# Shaping a nanobody against a DUF429 domain-containing protein

The target is a DUF429 domain-containing protein from Alphaproteobacteria.

Target sequence: MDLFGGTPAETATVVGLDLTGSAERLSGFCRMRGCEAETTTLGDDSAIIDAVLASEPDLVSIDSPLCLPVGRTKVTDDDPARNEAGILRVSERILKRRGINVYPCLLPSMQKLTERGIRLAAALRNQGLQVIECYPGAAQDIMGIPRKGAGEEWLKLGLSEFGVTGRFKNDKLTHDELDAITCSLVGFFHLAGRTEALGGEGEEPMLVPKI

Starting nanobody, numbered sequentially along the chain: QVQLVESGGGLVQAGGSLRLSCAASGRTDTIGFTGWYRQAPGKQRELVAAISRGGITIYGDFVKGRFTISRGNAKNTVYLQMNSLSVEDTAVYYCAAYASYRRGDDPEMGVHELYWGQGTQVTVSS

A model of the two together, with the target as the first chain:
Amino acid sequence: MDLFGGTPAETATVVGLDLTGSAERLSGFCRMRGCEAETTTLGDDSAIIDAVLASEPDLVSIDSPLCLPVGRTKVTDDDPARNEAGILRVSERILKRRGINVYPCLLPSMQKLTERGIRLAAALRNQGLQVIECYPGAAQDIMGIPRKGAGEEWLKLGLSEFGVTGRFKNDKLTHDELDAITCSLVGFFHLAGRTEALGGEGEEPMLVPKI
Amino acid sequence: QVQLVESGGGLVQAGGSLRLSCAASGRTDTIGFTGWYRQAPGKQRELVAAISRGGITIYGDFVKGRFTISRGNAKNTVYLQMNSLSVEDTAVYYCAAYASYRRGDDPEMGVHELYWGQGTQVTVSS
Repeated sequence: MDLFGGTPAETATVVGLDLTGSAERLSGFCRMRGCEAETTTLGDDSAIIDAVLASEPDLVSIDSPLCLPVGRTKVTDDDPARNEAGILRVSERILKRRGINVYPCLLPSMQKLTERGIRLAAALRNQGLQVIECYPGAAQDIMGIPRKGAGEEWLKLGLSEFGVTGRFKNDKLTHDELDAITCSLVGFFHLAGRTEALGGEGEEPMLVPKI
Repeated sequence: QVQLVESGGGLVQAGGSLRLSCAASGRTDTIGFTGWYRQAPGKQRELVAAISRGGITIYGDFVKGRFTISRGNAKNTVYLQMNSLSVEDTAVYYCAAYASYRRGDDPEMGVHELYWGQGTQVTVSS
């Protein structure tokens, strides 16, 4: 079954990135060509950028907030704007109203990730690449695929049901690599015109699949 | 919302075969995935096999090749055919189903739950 057959997504290459807050915690990286996923883990931003460029992707889909809440000037809690603008984006409020668990983008544990994601997205866009924000947990919830906490094998089975192929079916992968595959899949949904953009005016849209 | 009933367990000699059944009832239209786990005394519960609504299957590394999961479409029933059984296969086998549905009349409120059966004992004697 070809979920994206007859669309530009059918032959696309999408990089999915499950970004972490620091180079010491390896990020999940997926290059998906058509339905076939290849994954690895990468540390610093230069390695990630090199791998993205080498992939020649039509789209990069990043698991990280790629903007601040409107009105904020920096990620940290000492931002004078914090009291008025807060730590949540409109996209995150929408997800919470829909019963989809999501962390505020400027929760203290999220601040390094958000800052890194903004920087990395800008660097990739400066290279002429199209970049979208996705949240694999939201995508998994919407697609009816168990999140990694329910068991890795259920997540693998769910990705396979949506047509993803690759070594992940037989090999042990990290949770970050499985989430990177999900990010790639959201990118294919986007290229096929099958996403909803969440967020308010002035906010980076977070893309979720339409089922 | 979903109820799972296992059957087919029992005592079997090593080298023998058993076929387990899992019958689902209730909101079965919400089930996307069904599978089997097992738990031996003193061990963690481990995945044996799972099948998607579309028929895609996956197996735990330790049971690949000896066991086959399949679906009886008309009965909302999933089967586990277990061949070449050994003493190490002795465990309680649990059916599990992952379901997704909307809660009540709130169209934006999704519910995602993993349901479990009560388990069926498989005992392999040497």

All structures and effects described here come from computation, not from experiment.

## CDR3 beside the target's Asp141 and Gly144

The first step is His112Tyr, in the binder's CDR3 loop. The histidine rests against the target's Asp141 and hydrogen bonds to its backbone. In the prediction, His112Tyr seems to diminish affinity. Tyrosine only grazes the target's Asp141, Gly144 and Ile145, and the hydrogen bond is gone, probably because the longer side chain carries its polar group out of position.

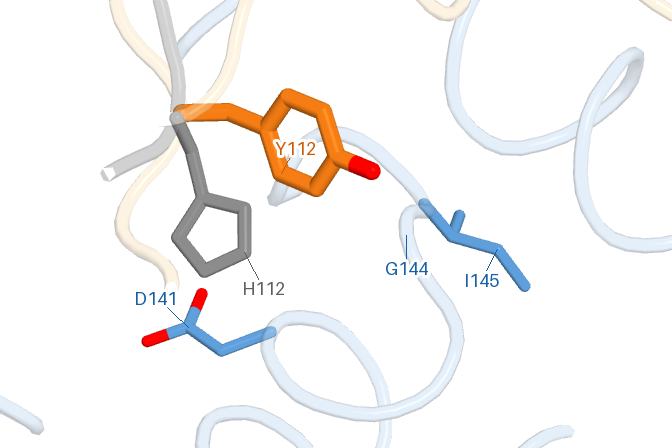
His112Tyr beside Asp141, Gly144 and Ile145, with the old side chain in gray, the new one in orange and target residues in blue. Each close-up shows one of several predicted models, with close polar atoms joined by dashes; only those that persist from model to model count as bonds in the text.

His112Asn replaces the same histidine, with its bond to Asp141. Bearing this substitution, the binder is predicted to bind more strongly, and it becomes the running best. Asparagine keeps both the bond and the packing. Elsewhere, the binder's Gly110 gains a backbone hydrogen bond with the target's Arg98, although the binder's Glu108 stops leaning on that arginine. A compact amide may satisfy Asp141 while letting the loop settle better.

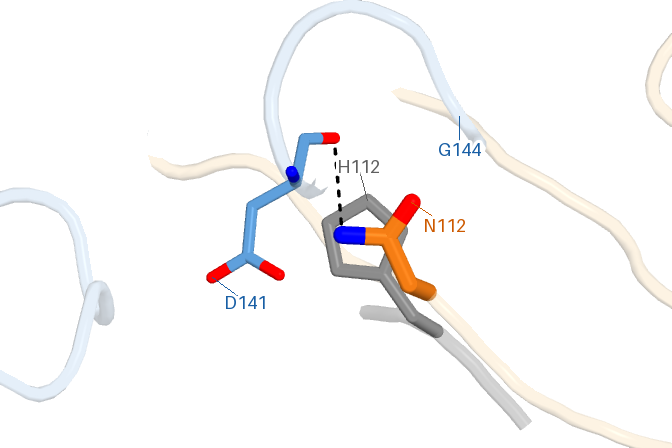
His112Asn with the target's Asp141 and Gly144.

Ser100Asn changes a CDR3 serine that just brushes the target's Gly144. It would seem that this leaves predicted affinity lower. The asparagine lies against Gly144 and bonds to the backbone of Asp141, but the link between the binder's Gly110 and the target's Arg98 disappears. A local gain can apparently cost more elsewhere in the same loop.

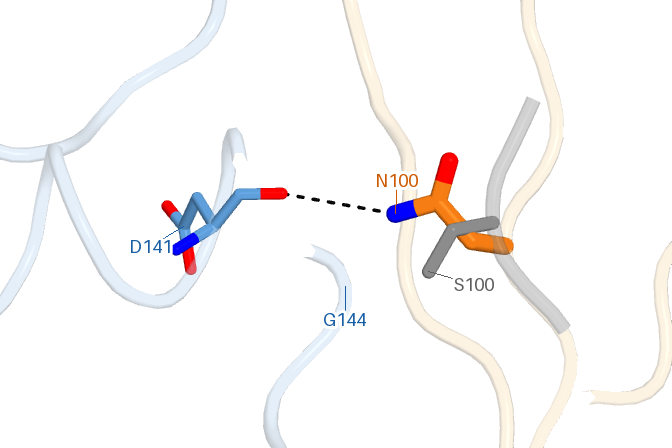
Ser100Asn with the target's Asp141 and Gly144.

## CDR1 and CDR2 along the target's Trp154 helix

Phe33Ala removes a CDR1 ring that touches the target's Pro146, Trp154, Leu157 and Gly158. What follows for modelled binding is severe impairment. Alanine reaches only Trp154, and CDR3 contacts shift too, again breaking the backbone bond to the target's Arg98. The likely reason is that a methyl group cannot cover the broad nonpolar surface that the ring spans.

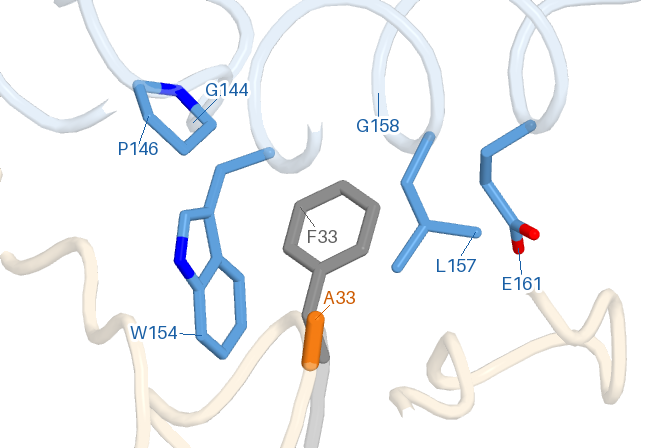
Phe33Ala among the target's Pro146, Trp154, Leu157 and Gly158.

Ser52Asn alters a CDR2 serine that sits against the target's Leu157 and Glu161 and hydrogen bonds to the glutamate. Should this mutation be made, recognition is expected to deteriorate sharply. Asparagine keeps only the Leu157 contact, and the backbone of the binder's Gly54 also loses its bond to Glu161. The small hydroxyl probably lets the turn close around the glutamate in a way the longer amide cannot.

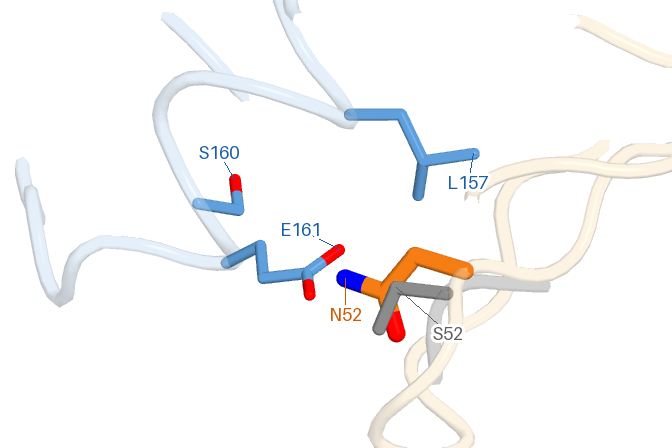
Ser52Asn with the target's Leu157, Ser160 and Glu161.

Gly55Lys puts a positive charge in the same turn, where the binder's glycine has only a glancing contact with the target's Glu161. The mutation seems to leave computed affinity about the same, and it is not kept. Lysine finds no steady partner and presumably points into solvent. An opposite charge nearby does not guarantee a salt bridge.

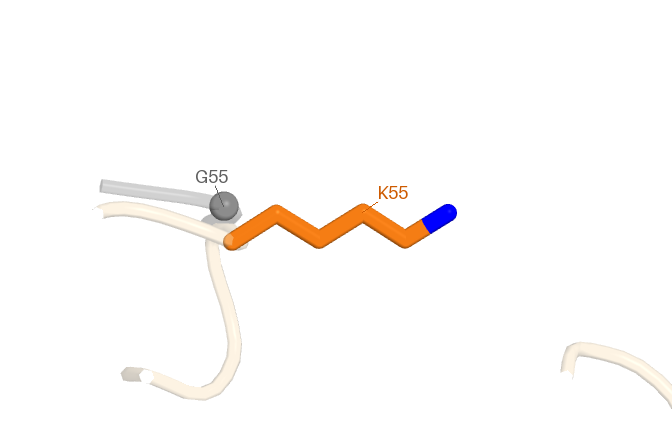
Gly55Lys, with no target residue near enough to be drawn.

## CDR3 between the target's Arg98 and Pro146

Glu108Asp shortens an acidic binder side chain that, in the running best, only skims the target's Arg98. With this substitution, the binder is predicted to bind with much the same strength, so glutamate stays. Aspartate skims the arginine too, which suggests that reach matters little for so loose a contact.

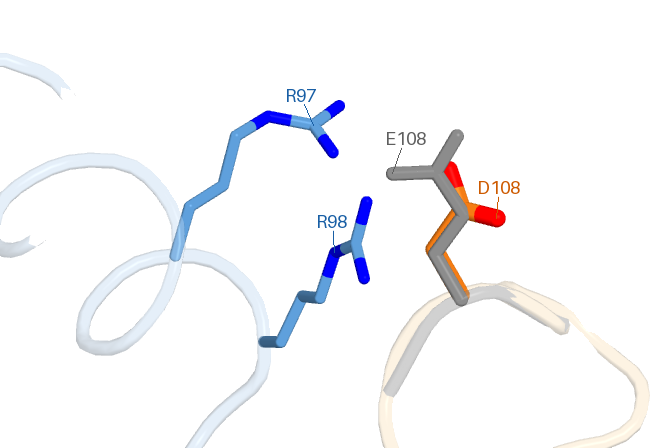
Glu108Asp near the target's Arg97 and Arg98.

Tyr98Leu replaces the binder's tyrosine that lies along the target loop of Gly144, Ile145 and Pro146. It would seem from the model that affinity ends up far lower. Leucine touches the target's Pro146 and Trp154 but leaves Gly144 and Ile145, and the binder's Met109 and Gly110 lose their hold on the target's Arg98. The flat ring may both cover the target loop and brace the rest of CDR3.

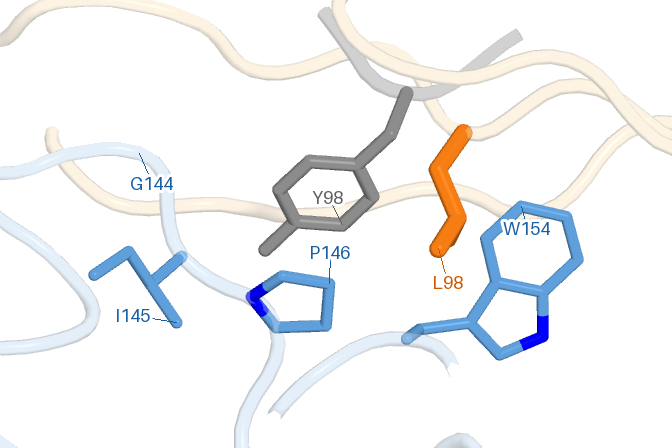
Tyr98Leu with the target's Gly144, Ile145, Pro146 and Trp154.

The binder is next changed by Ser100Glu, at the serine that brushes the target's Gly144. The predicted result is a large impairment of binding. The complex cannot be placed reliably, so there are no contacts to explain it. Since asparagine also does worse here, the position may have room only for a small side chain.

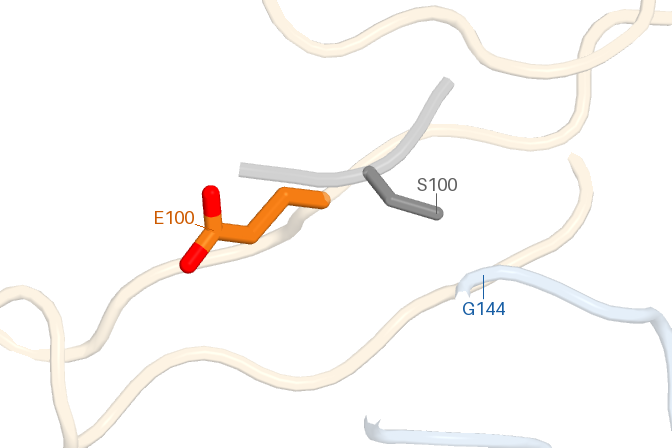
Ser100Glu beside the target's Gly144.

Gly110Tyr adds a large side chain where the binder meets the target's Arg98 only through a bond between backbones. With this mutation, recognition is expected to improve, and it joins His112Asn in the running best. Tyrosine preserves the bond and settles against the target's Arg98, Ile100 and Ile142. The gain could come from that packing, or from replacing a flexible glycine with a residue that steadies the loop.

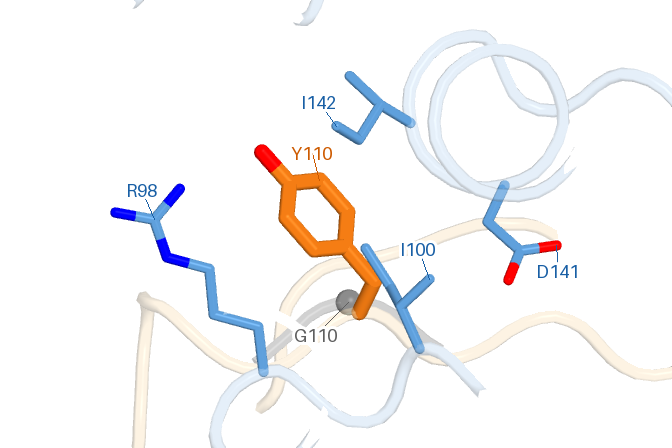
Gly110Tyr with the target's Arg98, Ile100, Asp141 and Ile142.

Tyr98Val returns to the binder's Tyr98, which now contacts the target's Ile145, Pro146 and Trp154. The mutation seems to reduce predicted affinity. Valine keeps Pro146 and Trp154 but misses Ile145, and the binder's Tyr110 loses both its bond and its packing with the target's Arg98. As with leucine, a smaller aliphatic group appears unable to support the loop as the ring does.

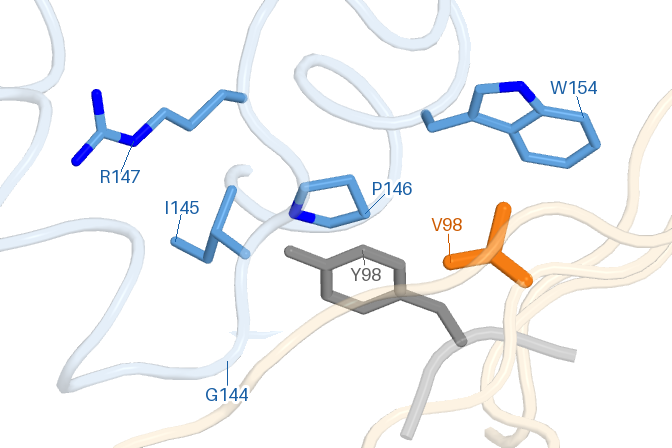
Tyr98Val with the target's Gly144 to Arg147 and Trp154.

## The margins of the CDR2 and CDR3 contacts

Gly55Ala adds a methyl group to a CDR2 glycine that now has no lasting contact with the target. Bearing it, the binder has essentially unchanged strength in the model, and glycine is retained. Alanine makes no lasting contact either. Together with the lysine result, this suggests a tolerant position outside the interface.

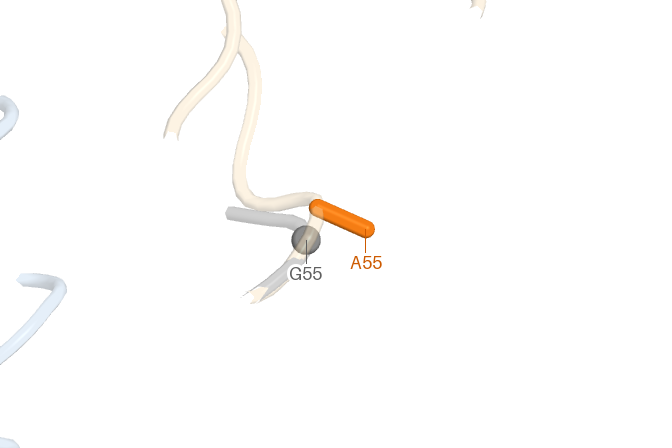
Gly55Ala, with no target residue within drawing distance.

Glu108Asp is tried again, on a running best in which the binder's Glu108 forms salt bridges with the target's Arg97 and Arg98. It would seem that predicted affinity stays where it was, and the mutation is not carried forward. Aspartate gives up both bridges and merely grazes Arg98. Such pairs may be worth little when water can solvate the charges nearly as well.

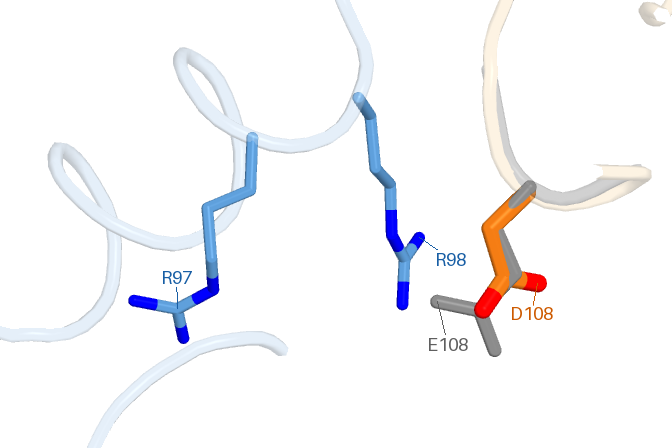
Glu108Asp in the Tyr110 background, near the target's Arg97 and Arg98.

Leu114Trp enlarges a residue near the end of CDR3. The leucine touches the target's Trp154 in the starting design but has no steady contact in the running best. What follows for computed binding is enhancement, and this variant becomes the running best. The new tryptophan reaches the target's Pro146, Ala150 and Trp154, while the binder's framework Leu47 also meets Trp154. The broad indole probably extends the nonpolar patch that the binder's Phe33 and Tyr98 already form.

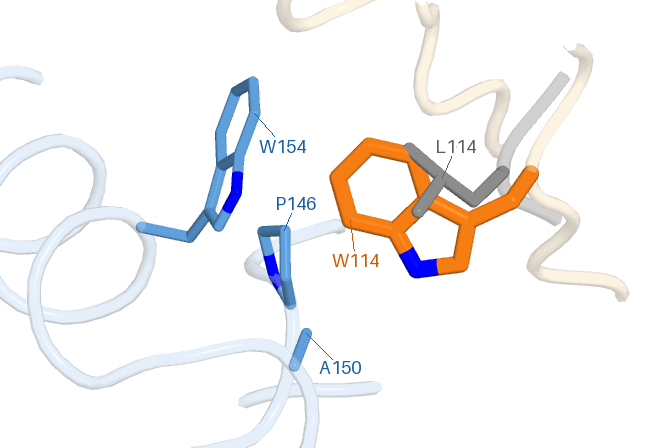
Leu114Trp with the target's Pro146, Ala150 and Trp154.

## CDR3 facing the target's Arg98, Ile100 and Ile142

Glu108Asn removes the charge from the binder's glutamate, which once more has only slight contact with the target's Arg98. Should it be made, recognition is predicted to continue much as before, and the running best stands. Asparagine has the same slight contact, so the negative charge appears dispensable.

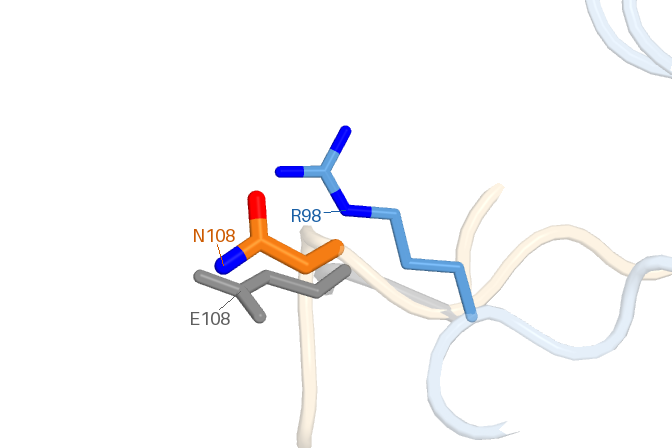
Glu108Asn near the target's Arg98.

Tyr110Glu puts an acid in place of the binder's ring that lies against the target's Arg98, Ile100 and Ile142. This seems to leave modelled affinity intact, and tyrosine stays. Glutamate keeps the backbone bond to Arg98 and touches both isoleucines, presumably through its methylene groups, while the binder's Pro107 meets the target's Arg97. An aromatic ring is apparently not required.

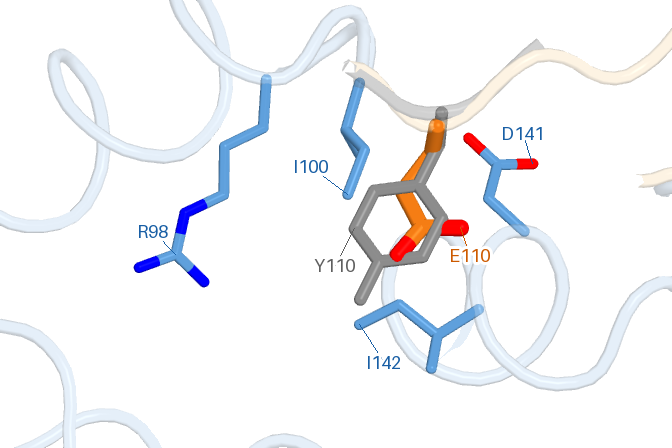
Tyr110Glu with the target's Arg98, Ile100, Asp141 and Ile142.

Tyr110Thr exchanges the same ring, with its arginine and isoleucine contacts, for a short branched side chain. Carrying threonine, the binder is expected to bind about as strongly, leaving the running best unchanged. Only the backbone bond remains at this position, though the binder's Glu108 regains a salt bridge with the target's Arg98, which may compensate a little. The result argues against packing as the whole explanation for tyrosine's advantage over glycine.

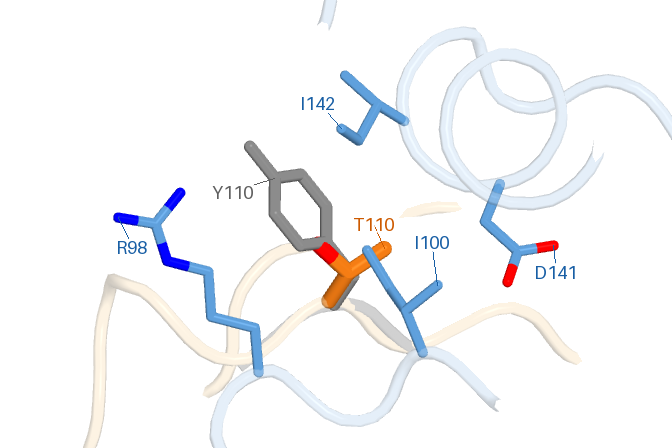
Tyr110Thr with the target's Arg98, Ile100, Asp141 and Ile142.

Tyr110Ile offers a purely aliphatic side chain to the surface that the tyrosine covers. It would seem that this leaves computed affinity about level, and it is not kept. Isoleucine holds the backbone bond and contacts the target's Ile100 and Ile142. With such different side chains performing alike, the simplest inference is that each restrains the backbone better than glycine does.

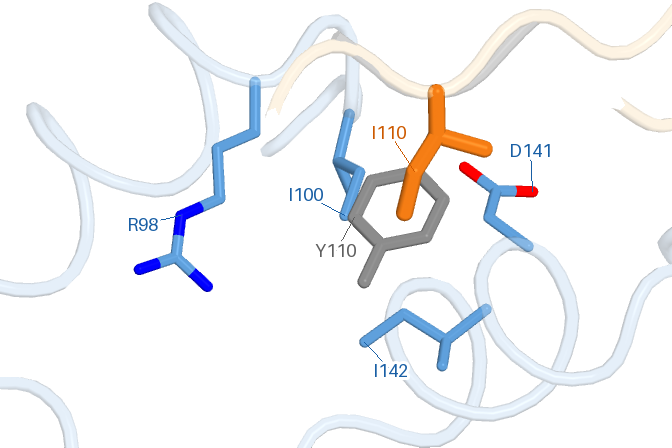
Tyr110Ile with the target's Arg98, Ile100, Asp141 and Ile142.

## The interface as a whole

The best design in the series is His112Asn/Gly110Tyr/Leu114Trp. It is predicted to bind far better than the starting nanobody, and its interface is modelled with confidence.

Final sequence: QVQLVESGGGLVQAGGSLRLSCAASGRTDTIGFTGWYRQAPGKQRELVAAISRGGITIYGDFVKGRFTISRGNAKNTVYLQMNSLSVEDTAVYYCAAYASYRRGDDPEMYVNEWYWGQGTQVTVSS

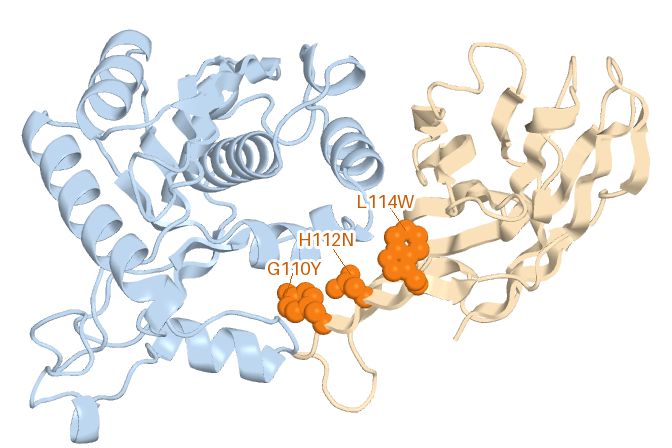
The final complex, with the target in pale blue, the binder in pale orange and the side chains that differ from the start as orange spheres.

The predictions favor broad aromatic cover of the target surface around Pro146 and Trp154, supplied by the binder's Phe33, Tyr98 and Trp114. The binder's Tyr37, Leu47, Ala50, Ile56 and Ile58 also line the Trp154 helix, although no step tests their contribution.

At the polar anchors, the predictions favor compact hydrogen-bonding side chains. The binder's Ser52, helped by the Gly54 backbone, holds the target's Glu161, and the binder's Asn112 bonds to the backbone of the target's Asp141. Binder position 110 pairs with the target's Arg98 through its own backbone and seems to want a residue other than glycine, with tyrosine, glutamate, threonine and isoleucine serving about equally. Binder positions 55 and 108 tolerate every replacement tried and gain from none.

The changes to avoid in the binder, according to these predictions, are trading the rings at 33 and 98 for smaller aliphatic groups, enlarging the serines at 52 and 100, and placing a bulky residue at 112 that gives up the bond to the target's backbone.